# Side chains at work: a nanobody and the PLC-gamma-1 PH domain

Our target is the PH domain of human 1-phosphatidylinositol 4,5-bisphosphate phosphodiesterase gamma-1.

Here is its sequence: RSLEVGTVMTLFYSKKSQRPERKTFQVKLETRQITWSRGADKIEGAIDIREIKEIRPGKTSRDFDRYQEDPAFRPDQSHCFVILYGMEFRLKTLSLQATSEDEVNMWIKGLTWLME

And here is our starting nanobody, numbered sequentially along the chain: EVQLVESGGGLVQPGGSLTLSCAASGSTIRNYSPAWYRQAPGKKRELVAGIITPDSSIYMDSVKGRFTISRDNAKNSVYLQMNSLRAEDTAVYYCAALRIAGYKITDYWGQGTLVTVSS

Predicted complex (target, then binder):
Amino acid sequence: RSLEVGTVMTLFYSKKSQRPERKTFQVKLETRQITWSRGADKIEGAIDIREIKEIRPGKTSRDFDRYQEDPAFRPDQSHCFVILYGMEFRLKTLSLQATSEDEVNMWIKGLTWLME
Amino acid sequence: EVQLVESGGGLVQPGGSLTLSCAASGSTIRNYSPAWYRQAPGKKRELVAGIITPDSSIYMDSVKGRFTISRDNAKNSVYLQMNSLRAEDTAVYYCAALRIAGYKITDYWGQGTLVTVSS
């Protein structure tokens, strides 16, 4: 599946009060953004790929750690990655669970190329 | 681990075509995701095209419809077919290969080949 068509992934939120939700994530090459929405709905959020500082394969974020005791939200490390973005002293995380290692690798490869 | 050498650059007139080649050695290119970048004088290096999966490639809007990235695993090589060339395509073109293993992201780069589009 191409990054531009969209990938359904589970978003693990930074806020404790928001449980993980499935969203459709897309890369918008024209604007150099990652956007997400619920299904084909209006865009709920976006980040600028040029603000990405690091991409971490695996479940290495507080967003994932909150659910380590919850069997409903214990994805395999190989199905997860974390995007660190934002200002140097206020980094934010976008913590994502895809359905396969191949999907994770697709996103990591594409974003790594677009960050250069 | 992998070594990349580009070739096929040269001088071409606007509207012309070139095929760039990238020969990989030291490892099979099948285990990597290849891409082409370019750097024009005085500008930052920018992505041109990349192969994400065997069935999916990404192209920047400035080259979409004119350039085609491809891979030949038997020849251990990556190609960039460039058609309808324009003056703004003048740049040094770099082959790159990306590997994700053991939760590490590693990239490898060639030394570049010059493409000049000029009358």

Every structure and binding effect I describe is inferred by computation, and none has been measured.

## 1. I105Y

Benchmarked against the starting nanobody, our first working design, the I105Y variant ranks far lower for predicted binding. Ile105, in the binder's CDR3, rests against a hydrophobic patch formed by the target's Ile55, Pro57 and Ile108. With tyrosine there, no reliable bound arrangement emerges. My reading is that the ring is too large for the space.

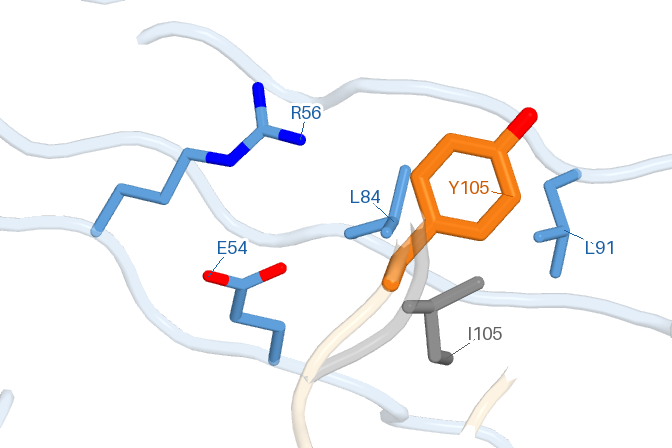
I105Y with the binders superimposed, showing the old side chain in gray, the new in orange, and target Glu54, Arg56, Leu84 and Leu91 in blue. In every panel, a dashed line is a polar contact in that particular model; only those that persist from model to model count as bonds in the text.

## 2. S33V+A35I+Y103T

If the binder takes on S33V+A35I+Y103T, its engagement with the target is expected to be severely impaired. In CDR1, Ser33 hydrogen-bonds to target Lys109, and both Ser33 and Ala35 lie against target Trp113. In CDR3, Tyr103 meets target Pro57, Gly58 and Gln77. The variant cannot be placed with confidence. Branched side chains may crowd the tryptophan, but we cannot separate the three mutations.

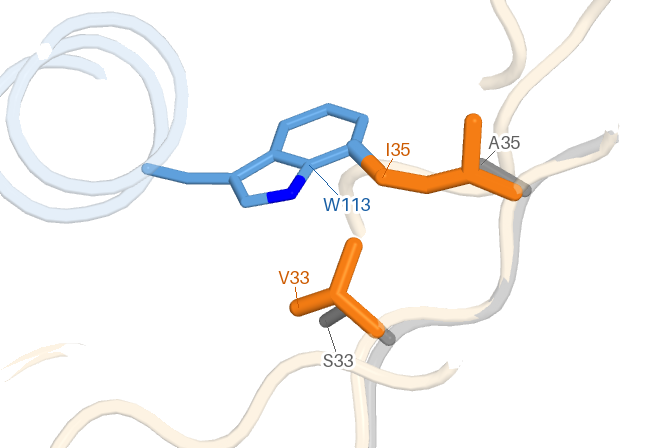
S33V+A35I with the binders superimposed, shown with target Trp113.

## 3. S33E

Carrying S33E, the binder is predicted to bind far worse than the working design. You might expect a glutamate to turn the serine's hydrogen bond with target Lys109 into a salt bridge, yet we get no convincing complex. Perhaps glutamate is too long for a spot so close to the target's Lys109 and Trp113.

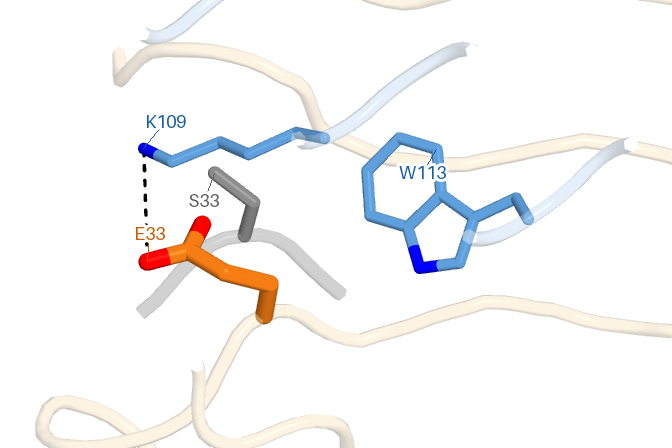
S33E with target Lys109 and Trp113.

## 4. S56Y

Where S56Y is made, the binder's predicted affinity climbs. Ser56, in CDR2, only grazes target Arg1. Tyrosine reaches the target's Ser2, Leu3 and Met106, and hydrogen-bonds to its Glu4 and the backbone of Leu3. Binder Ile58 loses contact with target Leu29, but a ring that covers nonpolar surface while offering a hydroxyl seems worth that price. We carry S56Y forward.

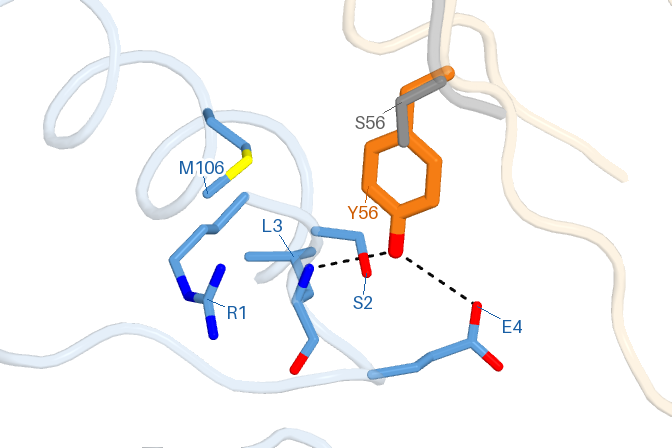
S56Y with target Arg1, Ser2, Leu3, Glu4 and Met106.

## 5. Y56R

The Y56R variant is expected to bind far less avidly than the new working design. We give up the tyrosine's packing and hydrogen bonds, and no dependable binding mode takes their place. Arginine could in principle pair with target Glu4, but it probably covers target Leu3 and Met106 poorly, and target Arg1 may repel it. We keep the tyrosine.

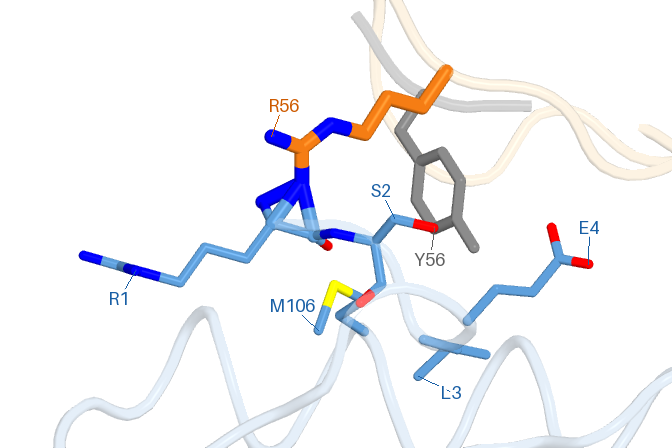
Y56R with target Arg1, Ser2, Leu3, Glu4 and Met106.

## 6. I51L+L98Q+I100T

We set I51L+L98Q+I100T against the working design, and its computed binding is far inferior. Ile51 in CDR2 hardly reaches the target. In CDR3, however, Leu98 lies on the target's helical Lys109, Thr112 and Trp113, and Ile100 on its Asn105, Ile108 and Lys109. Making both polar plausibly weakens that packing, although the variant gives us no trustworthy structure to check.

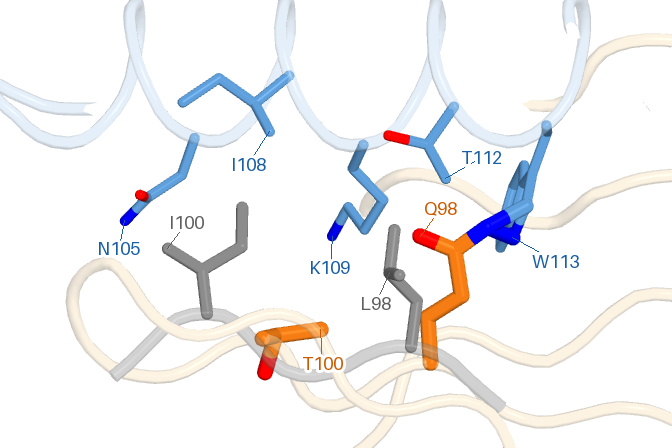
L98Q+I100T with target Asn105, Ile108, Lys109, Thr112 and Trp113.

## 7. S33D+I51A+I100Q

Compared with the working design, S33D+I51A+I100Q ranks about equally for predicted binding. The binder's Asp33, shorter than glutamate, forms a salt bridge with target Lys109, and its Ala51 backbone hydrogen-bonds to target Trp113. Meanwhile, its Gln100 only skims the helix that isoleucine covers, and its Arg45 loses a salt bridge to target Glu116. Gains and losses may cancel, and the working design stands.

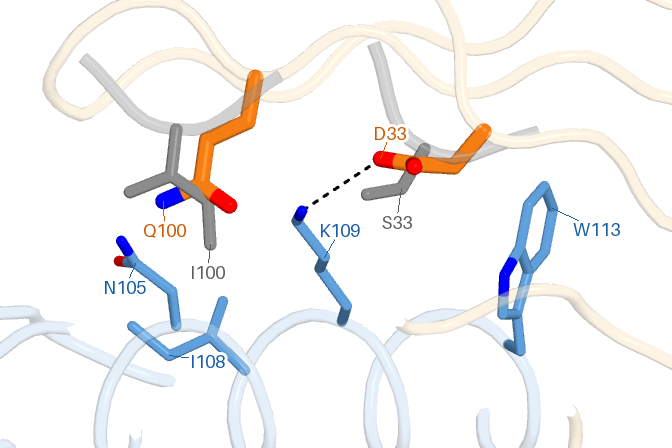
S33D+I100Q with target Asn105, Ile108, Lys109 and Trp113.

## 8. I58N

Give the binder I58N, and we expect its engagement to suffer badly. In the working design, Ile58 of CDR2 leans on target Trp113. With asparagine, the binder's position becomes uncertain. The two side chains are broadly similar in size, so I suspect polarity: an amide wants hydrogen-bond partners, and an aromatic face is a poor substitute for water.

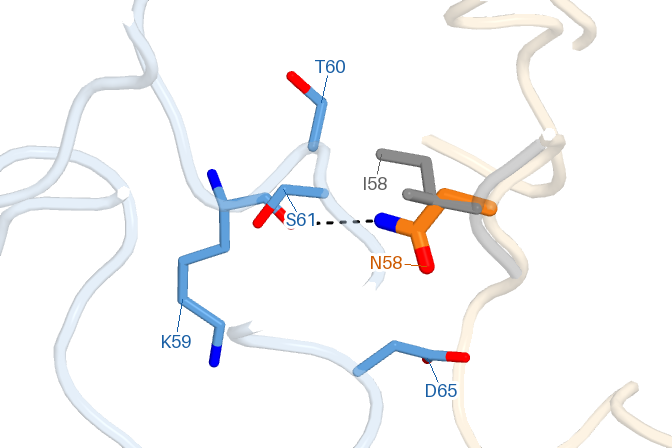
I58N with the binders superimposed, shown with target Lys59, Thr60, Ser61 and Asp65.

## 9. T28S+Y103G+K104R

With T28S+Y103G+K104R, the prediction is that the binder probably binds worse than the working design. CDR1 position 28 has no lasting contact either way. In CDR3, Gly103 keeps only a trace of the tyrosine's contact with target Pro57, and Arg104 loses the lysine's faint touch there. Elsewhere, binder Tyr56 loses its hydrogen bond to target Glu4, and binder Met60 leaves target Arg32. I cannot blame any one mutation, and we keep none.

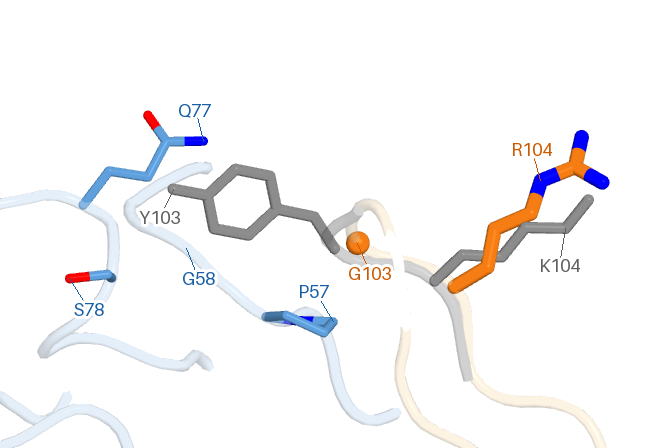
Y103G+K104R with target Pro57, Gly58, Gln77 and Ser78.

## 10. S33D+P34W+Y103Q

When we make S33D+P34W+Y103Q, modelled affinity falls steeply. Binder Asp33 again pairs with target Lys109, but the nanobody shifts, and its Gln103 lands on target Glu54. Framework Tyr37 stops packing against target Trp113 and Glu116, although it finds a different hydrogen bond to the tryptophan. Trp34, like the proline it replaces, scarcely meets the target, so its bulk might act indirectly by reshaping CDR1.

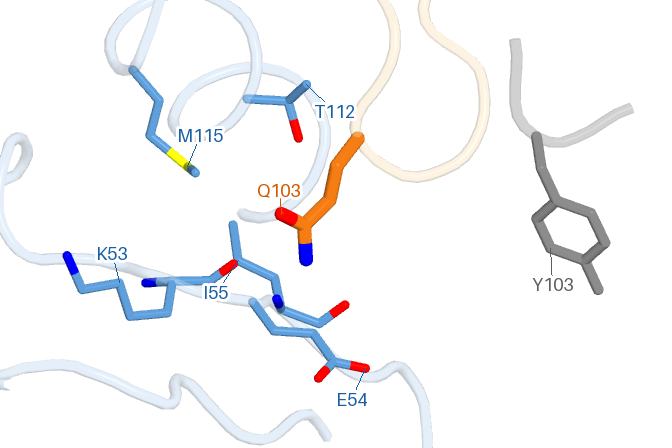
Y103Q with the binders superimposed, shown with target Lys53, Glu54, Ile55, Thr112 and Met115.

## 11. I52H+L98T+Y103K

The I52H+L98T+Y103K variant is predicted to hold the target much less tightly than the working design. Ile52 in CDR2 sits against target Leu3, Met106 and Trp113, with its backbone hydrogen-bonded to target Lys109. Binder Leu98 covers the same helix, while binder Tyr103 lies over by target Pro57. All three become more polar, and no clear complex results. Lost hydrophobic contact along the helix is a reasonable guess.

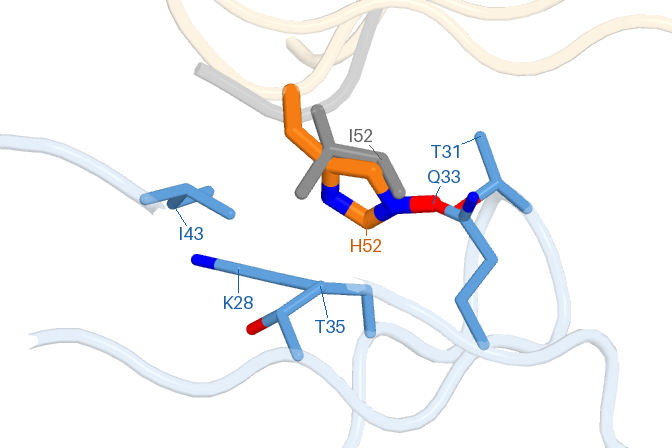
I52H with the binders superimposed, shown with target Lys28, Thr31, Gln33, Thr35 and Ile43.

## 12. I58K

Put I58K beside the working design, and its computed binding proves much weaker. Again we remove the binder's isoleucine from target Trp113, and again the nanobody finds no well-defined seat. An amide and a charge now give the same outcome, which suggests that this position needs a nonpolar side chain.

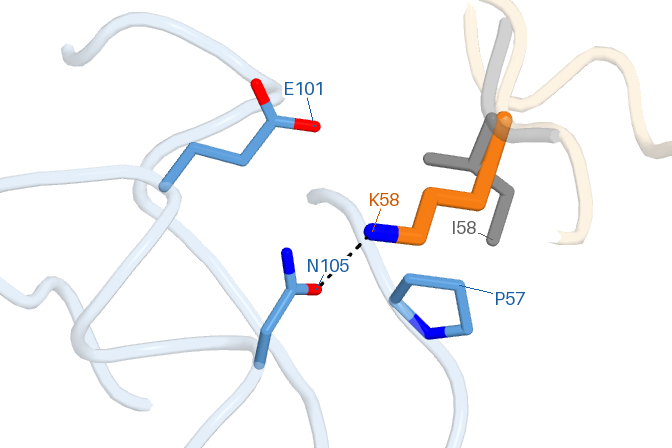
I58K with the binders superimposed, shown with target Pro57, Glu101 and Asn105.

## 13. I51M

Benchmarked against the working design, I51M ranks slightly higher for predicted binding. At this CDR2 position, methionine brushes target Trp113 just as lightly as isoleucine does, and binder Tyr56 loses its hydrogen bond to target Glu4. The contacts do not explain the small gain. I51M joins S56Y in the working design.

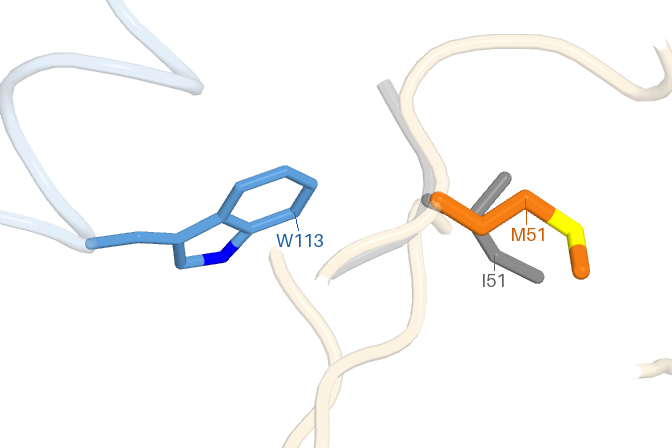
I51M with target Trp113.

## 14. A35M+G50I+Y103Q

If we introduce A35M+G50I+Y103Q, engagement is predicted to be greatly impaired. The binder's Ala35 contacts target Trp113, and its Gly50, in CDR2, lies just within reach of that residue. Binder Tyr103 now rests only on target Gln77. The variant has no credible placement. Enlarging two tiny residues may leave the tryptophan no room, though neither change is tested alone.

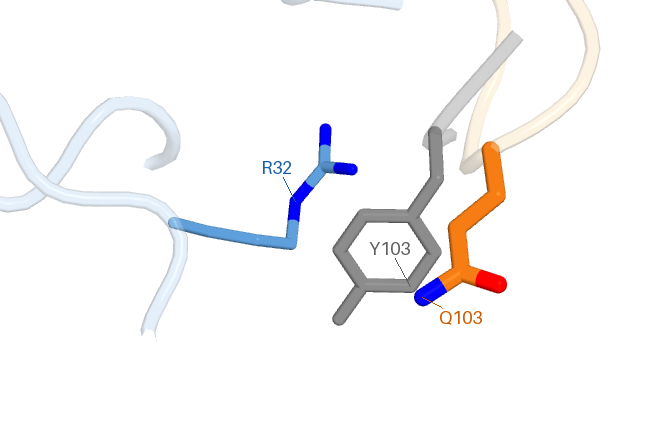
Y103Q with the binders superimposed, shown with target Arg32.

## 15. I58L

Carrying I58L, the nanobody is expected to bind much like the working design. At this stage, binder Ile58 makes only glancing contact with target Glu4 and Trp113, whereas leucine settles against target Leu29 and Leu114. That fits our inference that nonpolar character matters here, with some freedom of shape. With no clear gain, we keep isoleucine.

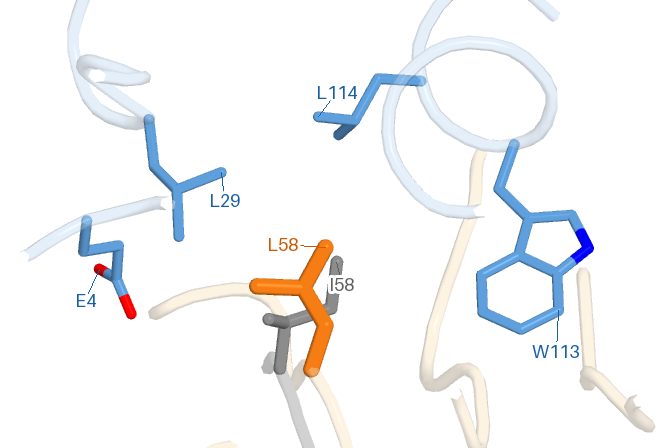
I58L with target Glu4, Leu29, Trp113 and Leu114.

## 16. Y103G

Where Y103G is made alone, predicted affinity is preserved. The binder trades the ring's contact with target Gln77 for a light touch on target Pro57, and framework Met60 picks up target Leu29. So this large CDR3 side chain apparently contributes little in this background. The working design is unchanged.

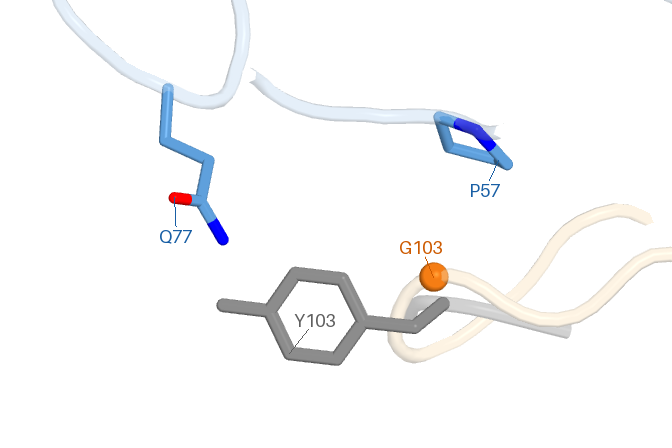
Y103G with target Pro57 and Gln77.

## 17. M51I+Y103G+D107V

The M51I+Y103G+D107V variant is predicted to bind more avidly than the working design. Asp107 in CDR3 holds a negative charge near target Glu116; valine removes that charge and nestles against target Trp113. Binder Ser33 also switches its hydrogen bond from the target's Lys109 to its Trp113. The binder's restored Ile51 and new Gly103 make only marginal contact.

Valine is the likeliest contributor, since Y103G alone is neutral and M51I undoes a slight gain, but no variant isolates it. We carry all three forward.

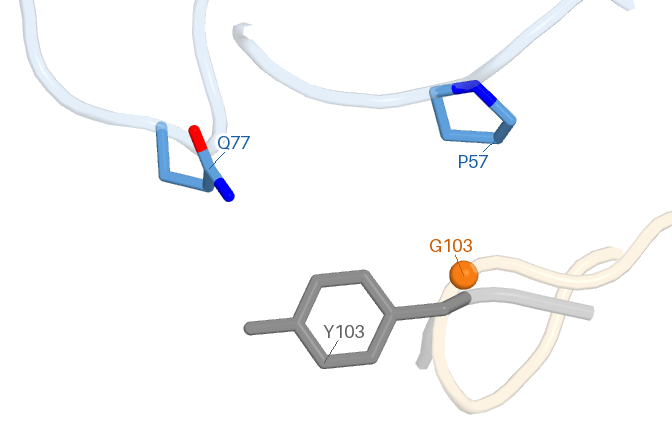
Y103G in this variant, with target Pro57 and Gln77.

## 18. Y56T+Y59W+I105F

We compare Y56T+Y59W+I105F with the working design, and its modelled binding is far inferior. In CDR2, Tyr56 spans the target's first three residues and Met106, while Tyr59 just grazes target Leu29. Binder Ile105 still occupies its hydrophobic patch. Without a reliable complex, I can only suggest that threonine lacks the reach and that phenylalanine, like tyrosine, is too bulky at 105. We keep none of these mutations.

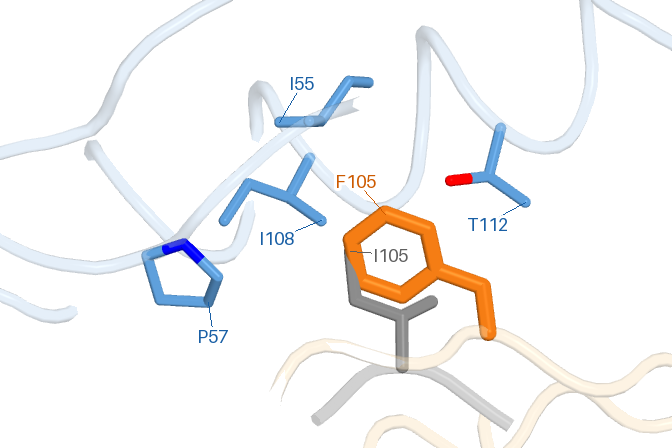
I105F with target Ile55, Pro57, Ile108 and Thr112.

## What this target wants

The best design overall is variant 17. It differs from the start by S56Y+Y103G+D107V, ranks far higher for predicted binding, and has a confidently modelled interface.

Here is its sequence: EVQLVESGGGLVQPGGSLTLSCAASGSTIRNYSPAWYRQAPGKKRELVAGIITPDYSIYMDSVKGRFTISRDNAKNSVYLQMNSLRAEDTAVYYCAALRIAGGKITVYWGQGTLVTVSS

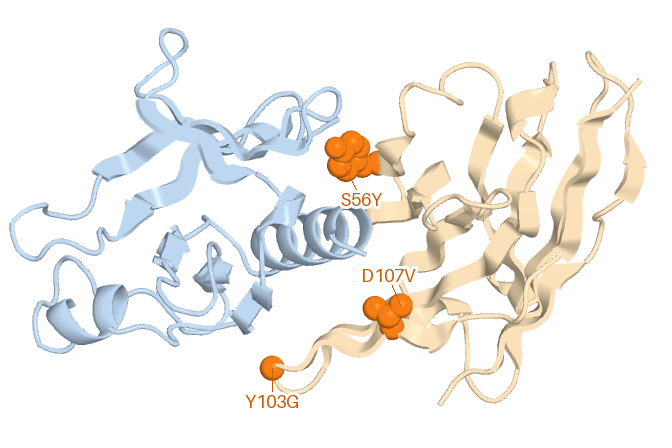
The whole final complex, with the target pale blue, the binder pale orange, and side chains that differ from the start as orange spheres.

The predictions favor a largely nonpolar cradle for target Trp113, built from the binder's Ala35, Tyr37, Leu47, Ala96, Leu98 and Val107, with Tyr37 also hydrogen-bonding to the tryptophan's backbone. Around it, they favor aliphatic side chains at binder positions 52, 58, 100 and 105, and tyrosine at 56 to link the start of the target chain with its Met106. Binder position 33 seems to suit a short polar residue, while 103 can do without a side chain.

They argue against polar residues at binder position 58, aromatic rings at 105, glutamate at 33 and arginine at 56. More tentatively, because those mutations come in groups, they discourage bulk at 34, 35 and 50, polarity at 52 and 98, and a negative charge facing target Glu116.